Substitutions in an antibody Fv against a DUF4222 protein

The chemical problem at this site is to cover a mixed surface, where exposed backbone, aromatic rings and aliphatic side chains lie among charged groups that are costly to take out of water. The target is a DUF4222 domain-containing protein from the Klebsiella/Raoultella group, and the binder is an antibody Fv.

Target sequence: MFKLIQRGQVYADSHGWPVLIHSSDDKTVRYWRQGRINTASMDRFQNDFEPLSREEAHQIRAELEQSEHIKKLRAQRAA

Starting design: VH: QVQLVQSGAEVKKPGASVKVSCKAFGYTRRNLGIHWVRQAPGQGLEWVGWIGPRSGETNYAQKFQGRVTMTRDTSISTAYMELSRLRSDDTAVYYCARALVGYSALDIWGQGTMVTVSS VL: DIQMTQSPSSVSASVGDRVTIACRASESVSFFLNWYQQRPGKAPQLLIYAISRLHSGVPSRFSGSGSGTDFTLTINSLQPEDFATYYCQQSYSYPQTFGGGTKLEIK

Each effect reflects how a model judges its own predicted interface, so structures and outcomes alike are computed rather than measured. Binder residues carry H: for the heavy chain or L: for the light chain, and target residues have no prefix. Numbering runs sequentially along each chain and follows no antibody scheme. Every mutant is made from, and compared with, the best design so far, called the incumbent.

1. H:L32Q with H:Y103M is predicted to be damaging. In the start, H:L32 of CDR-H1 only grazes S14, while H:Y103 of CDR-H3 lies against I60 and makes a main-chain hydrogen bond with G16. The mutant cannot be placed reliably on the target. Loss of the ring is a plausible cause, but the two substitutions are not separated.

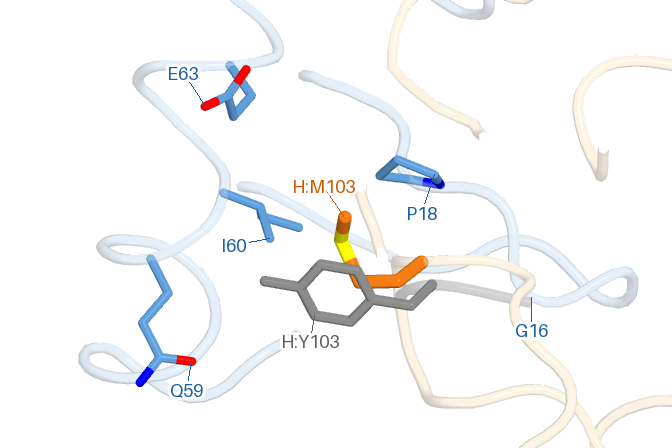
H:Y103M near G16, Q59, I60 and E63, with the old side chain gray, the new one orange and target residues blue. In every panel, a dashed line is a polar contact in that particular model; the text counts only contacts that most of the models share.

2. L:F31R with L:Y94Q is computed to be unfavorable. L:F31 in CDR-L1 covers the helical residues I60, E63 and L64, and L:Y94 in CDR-L3 both touches and hydrogen-bonds to H15. Flexible polar side chains probably replace these rings poorly, although the mutant's pose is too uncertain to show which loss matters.

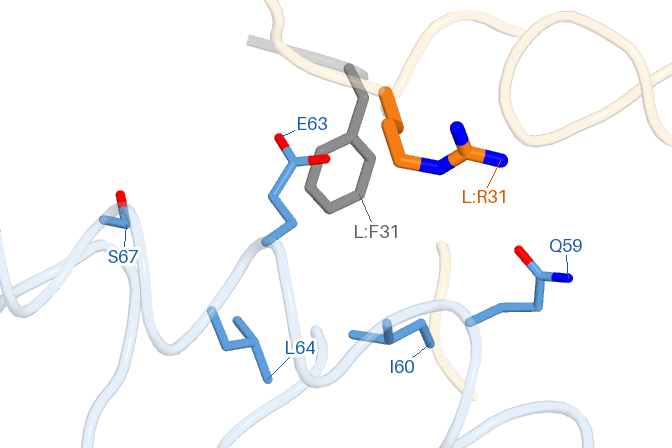
L:F31R beside I60, E63 and L64.

3. H:W50S is predicted to bind far worse. This CDR-H2 tryptophan rests against the loop residues S14 and H15, and without it the model finds no convincing complex. Serine is presumably much too small to fill the space the indole leaves.

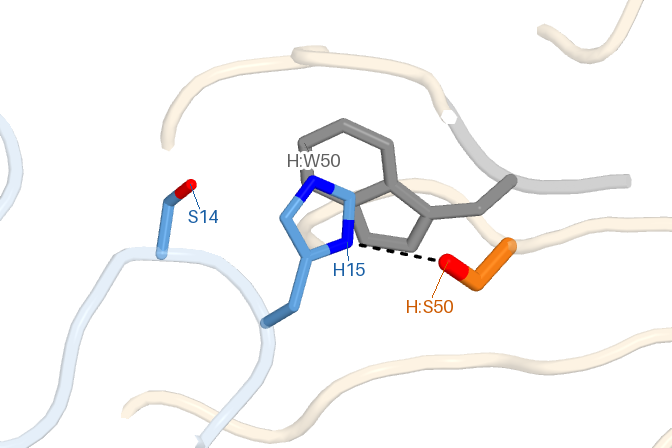
H:W50S beside S14 and H15.

4. H:R54K is predicted to be tolerated, with no real gain, so the start remains the incumbent. The CDR-H2 arginine leans on D48, whereas lysine hydrogen-bonds to the N47 backbone. Nearby, H:R30 gains a salt bridge to E56, while H:N31 and H:G33 lose hydrogen bonds to N47 and S14. These exchanges appear to cancel.

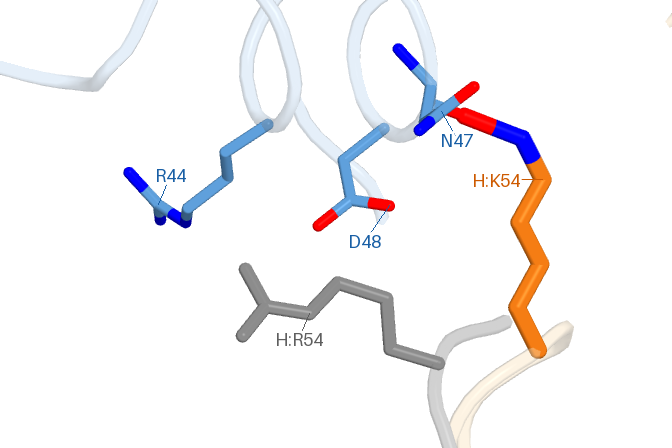
H:R54K with R44, N47 and D48.

5. L:Q96F is predicted to be advantageous and becomes the incumbent. Glutamine at this CDR-L3 position has no lasting contact with the target, but phenylalanine reaches W17. L:Y92 also settles against Q34, while H:N31 loses its bond to the N47 backbone. The likely benefit is that a nonpolar ring now covers part of the target's indole.

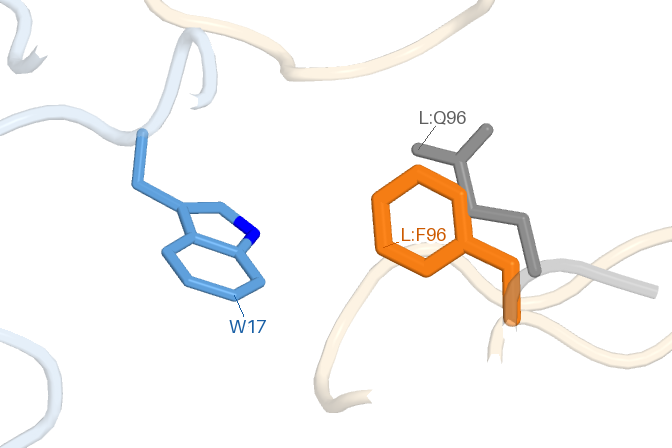
L:Q96F next to W17.

6. H:S104D is computed to be strongly unfavorable. In the incumbent, this CDR-H3 serine pairs its backbone with that of G16 and sits against W17, to which it also hydrogen-bonds. No dependable pose emerges with aspartate. A carboxylate here would probably have to shed water with no positive partner to compensate.

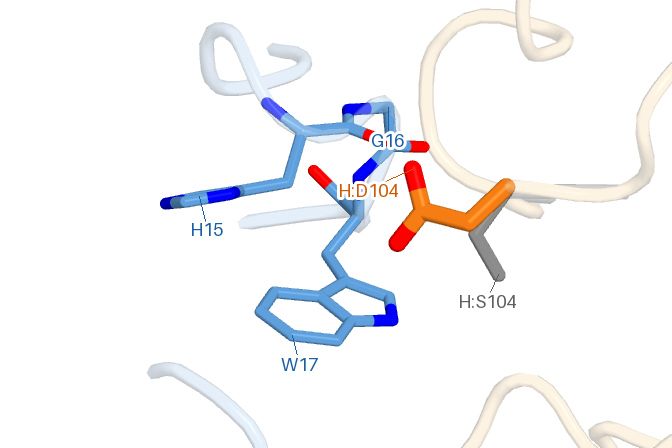
H:S104D laid onto the earlier design's pose, near H15, G16 and W17.

7. H:N31G with L:S91N is much less likely to bind, by the model. H:N31 in CDR-H1 lies along N47, D48 and F49, hydrogen-bonding to E50 and the F49 backbone, while the backbone of L:S91 in CDR-L3 bonds to W17. Glycine removes a side chain and asparagine may crowd W17, but with both changed and no trustworthy pose, neither can be singled out.

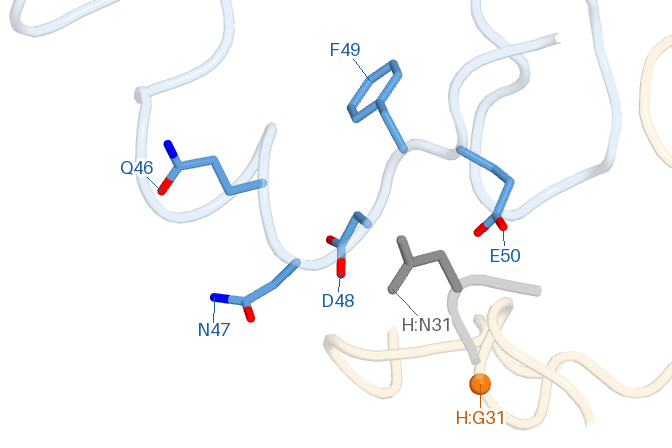
H:N31G laid onto the earlier design's pose, alongside N47, D48, F49 and E50.

8. H:L32Q with H:G102A is predicted to be harmful. H:L32 gives up its contact with S14, and the glutamine merely brushes H15. In CDR-H3, H:A102 keeps the glycine's main-chain bond to G16 and adds contact with P18. H:R30 gains salt bridges to E50 and E56, but H:N31 loses its hold on D48 and the F49 backbone. The rearranged CDR-H1 contacts may be the cost, though either substitution could be responsible.

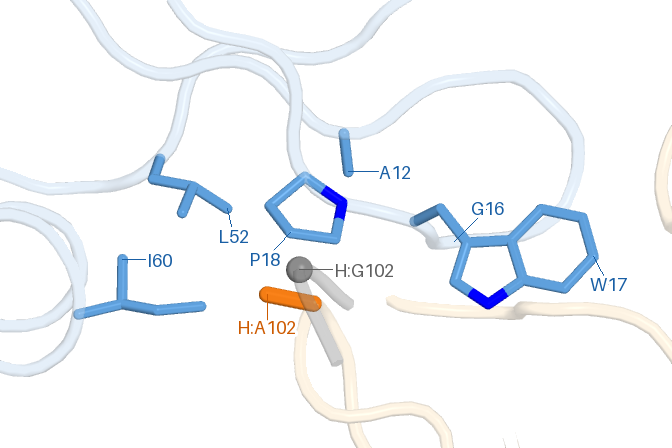
H:G102A near G16, W17 and P18.

9. With H:Y103N, the design is predicted to bind worse. The incumbent's tyrosine spreads across Q59, I60 and E63 and hydrogen-bonds to Q59. Asparagine retains only the main-chain bond to G16, and neighboring H:S104 loses its own bond to that residue. Together with the earlier methionine mutant, this suggests that the position needs a broad ring to meet the helix.

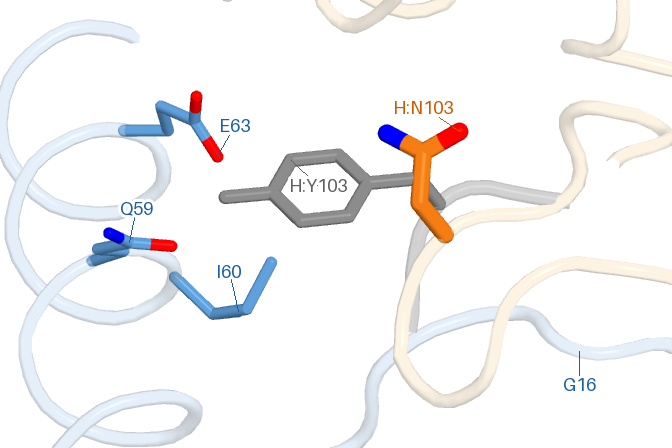
H:Y103N with G16, Q59, I60 and E63.

10. H:S104V with L:Y92N is computed to be favorable, and both substitutions are carried forward. Valine gives up the serine's hydrogen bonds and nestles against G16 and W17. In CDR-L3, L:Y92 touches Q34 and bonds to it through the backbone, whereas asparagine only skims W17 and K71. A small nonpolar group beside W17 would make sense of both this result and the aspartate one, but the gain belongs to the pair.

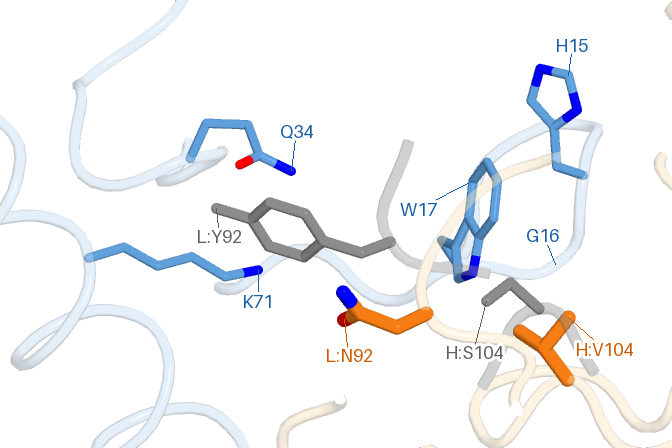
H:S104V and L:Y92N among G16, W17, Q34 and K71.

11. L:F32L with the reversion L:N92Y is predicted to be damaging. Tyrosine recovers its contacts with Q34. In CDR-L1, however, L:F32 lies against W17 and P18, and leucine manages only glancing contact with W17 and Q34. Poorer coverage of W17 and P18 is a reasonable explanation, although the returning tyrosine may contribute.

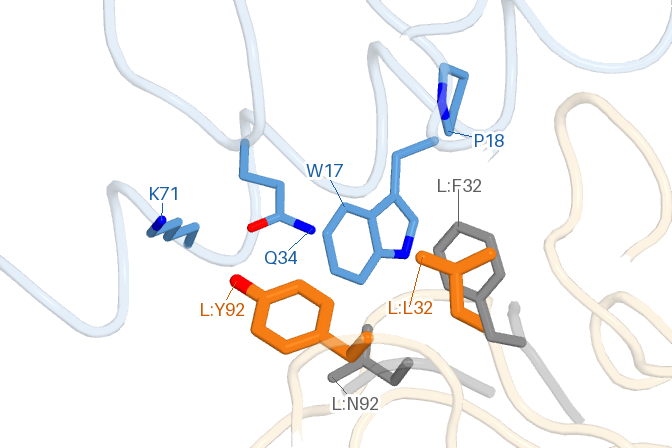
L:N92Y and L:F32L with W17, P18, Q34 and K71.

12. H:V101K is predicted to be harmless but no improvement, and the incumbent stays. The CDR-H3 valine touches L52, while lysine lies along E50 and forms a salt bridge with it. The ion pair, after paying for lost hydration, may be worth about as much as the nonpolar contact it replaces.

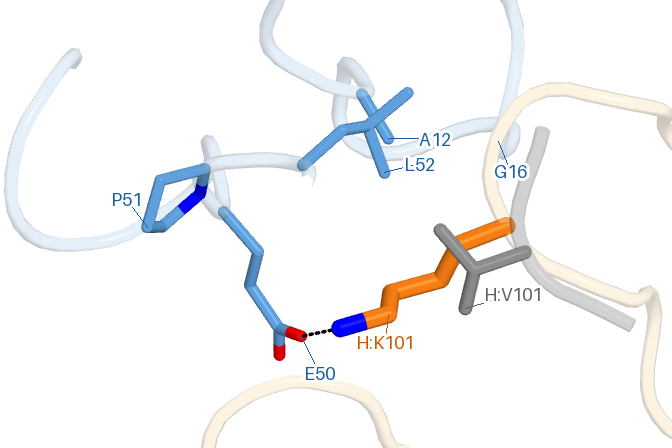
H:V101K near E50, P51 and L52.

13. H:G33D with H:R54Y is predicted to be severely damaging. In the incumbent, H:G33 of CDR-H1 is only just in reach of S14, as H:R54 is of N47. Tyrosine meets S14 and D48 and hydrogen-bonds to E50, but aspartate finds no stable partner. The pose shifts, separating L:F31 from I60 and breaking the bond from L:R53 to the Q59 backbone. Either substitution could drive this movement, in which local gains seem to cost contacts across the interface.

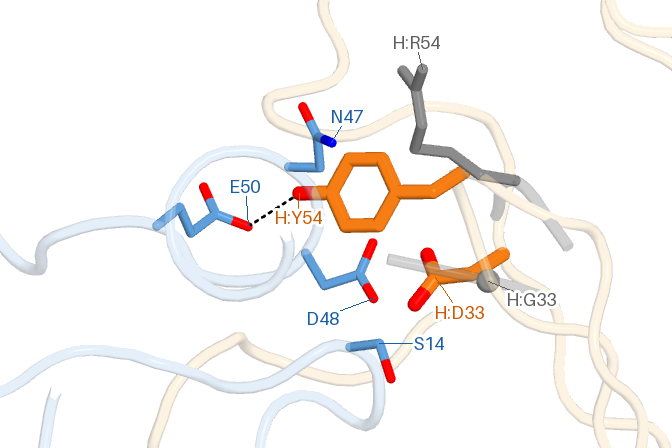
H:R54Y and H:G33D with S14, N47, D48 and E50.

14. H:R30Y with L:S30T is computed to be neutral and is not kept. H:R30 in CDR-H1 has no persistent contact in this incumbent, whereas tyrosine rests on E56 and hydrogen-bonds to it and to the backbones of P51 and S53. In CDR-L1, threonine trades the serine's hydrogen bond to S67 for contact with K71. The effects may offset each other, or both may be small.

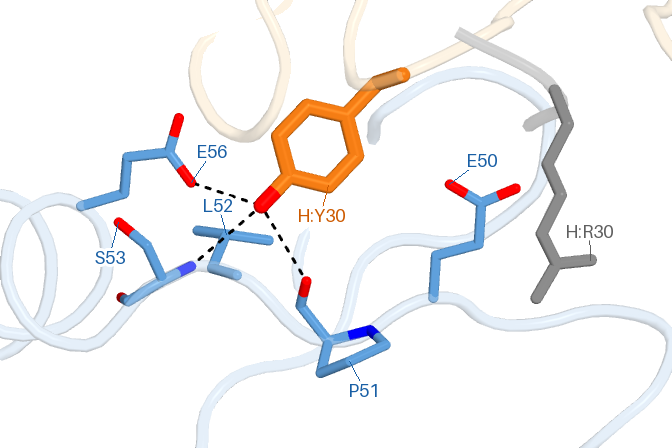
H:R30Y near P51, S53 and E56, with the old binder laid onto the new pose.

15. L:F96N makes the design less likely to bind, by the model. Asparagine hardly reaches W17, against which the phenylalanine sits. Both amides tried here fare worse than the ring, which supports a need for nonpolar bulk at this position.

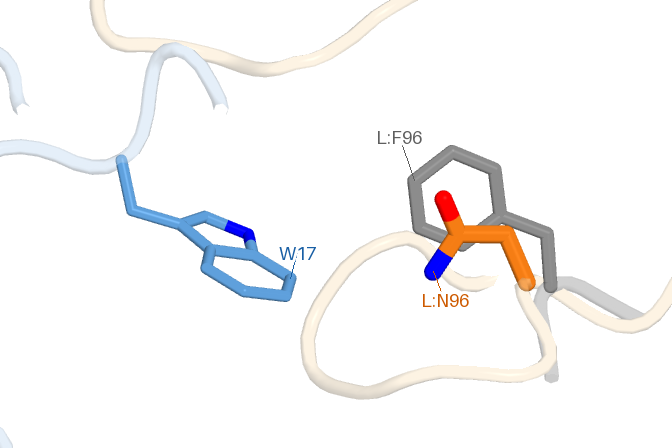
L:F96N next to W17.

16. L:S30D is predicted to be helpful and gives the new incumbent. Aspartate preserves the serine's hydrogen bond to S67 and adds a salt bridge to K71, one helical turn away, although L:F31 loses contact with L64. A short acidic side chain seems well placed to serve both polar partners at once.

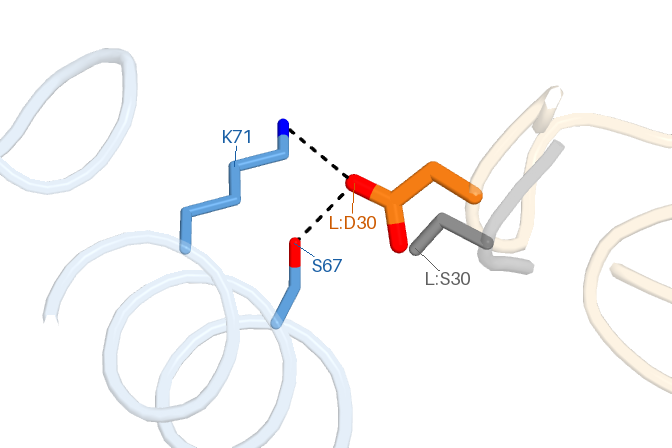
L:S30D beside S67 and K71.

17. L:D30E is predicted to bind worse. Glutamate keeps both the S67 hydrogen bond and the K71 salt bridge, and also lies against K71, so the contacts do not explain the result. The extra methylene may bring strain or a greater cost in lost flexibility.

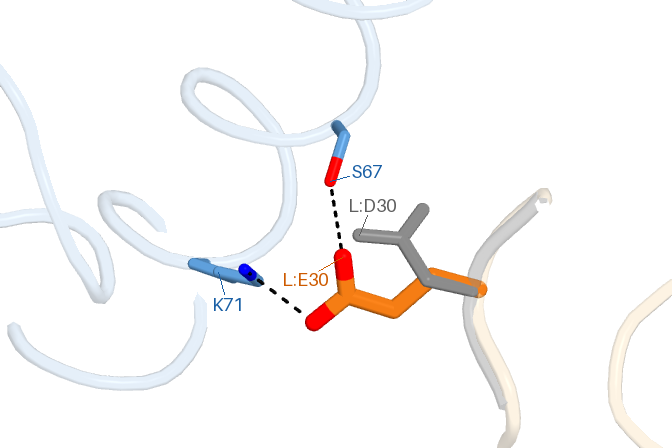
L:D30E beside S67 and K71.

18. H:V101F is predicted to be tolerated, leaving the incumbent unchanged. Phenylalanine keeps the valine's contact with L52 and extends to A12, G16 and E50 without a net benefit. Since valine, lysine and phenylalanine fare alike, this position appears to be permissive.

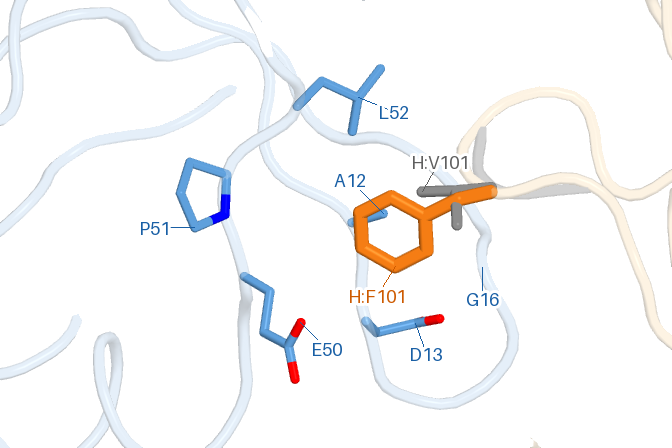
H:V101F among A12, G16, E50 and L52.

The best design overall is mutant 16, which carries H:S104V, L:S30D, L:Y92N and L:Q96F. It is predicted to bind far better than the start, and its interface is modelled with confidence.

Final design: VH: QVQLVQSGAEVKKPGASVKVSCKAFGYTRRNLGIHWVRQAPGQGLEWVGWIGPRSGETNYAQKFQGRVTMTRDTSISTAYMELSRLRSDDTAVYYCARALVGYVALDIWGQGTMVTVSS VL: DIQMTQSPSSVSASVGDRVTIACRASESVDFFLNWYQQRPGKAPQLLIYAISRLHSGVPSRFSGSGSGTDFTLTINSLQPEDFATYYCQQSNSYPFTFGGGTKLEIK

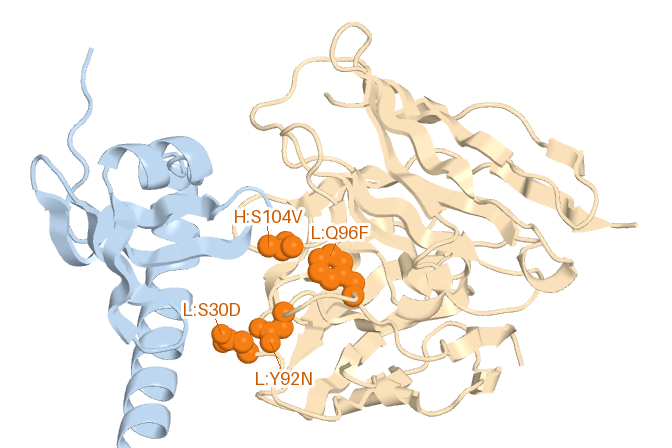
The whole final complex, with the target pale blue, the binder pale orange and side chains that differ from the start as orange spheres.

The predictions favor a binder that surrounds the target's S14 to P18 segment with aromatic and small nonpolar groups. That means phenylalanines at L:32 and L:96 against W17, tryptophan at H:50 and tyrosine at L:94 against H15, and a main-chain hydrogen bond from H:G102 to G16. Valine at H:104 is favored together with asparagine at L:92. Along the target's helix, the preference is for rings at H:103 and L:31 over I60 and E63, and for aspartate at L:30 to engage S67 and K71. Single substitutions support the choices at H:50, H:103, L:30 and L:96, while the others rest on paired changes and modelled contacts.

There is latitude at H:101, and H:54 accepts either arginine or lysine. The predictions argue against shrinking the interface aromatics, placing an acid at H:104 or lengthening the one at L:30. They also urge caution with H:31 to H:33, H:102 and L:91, which were changed only in unfavorable pairs. Added contacts alone are a poor guide here: the model favors side chains whose size and polarity fit their place while the rest of the interface stays seated.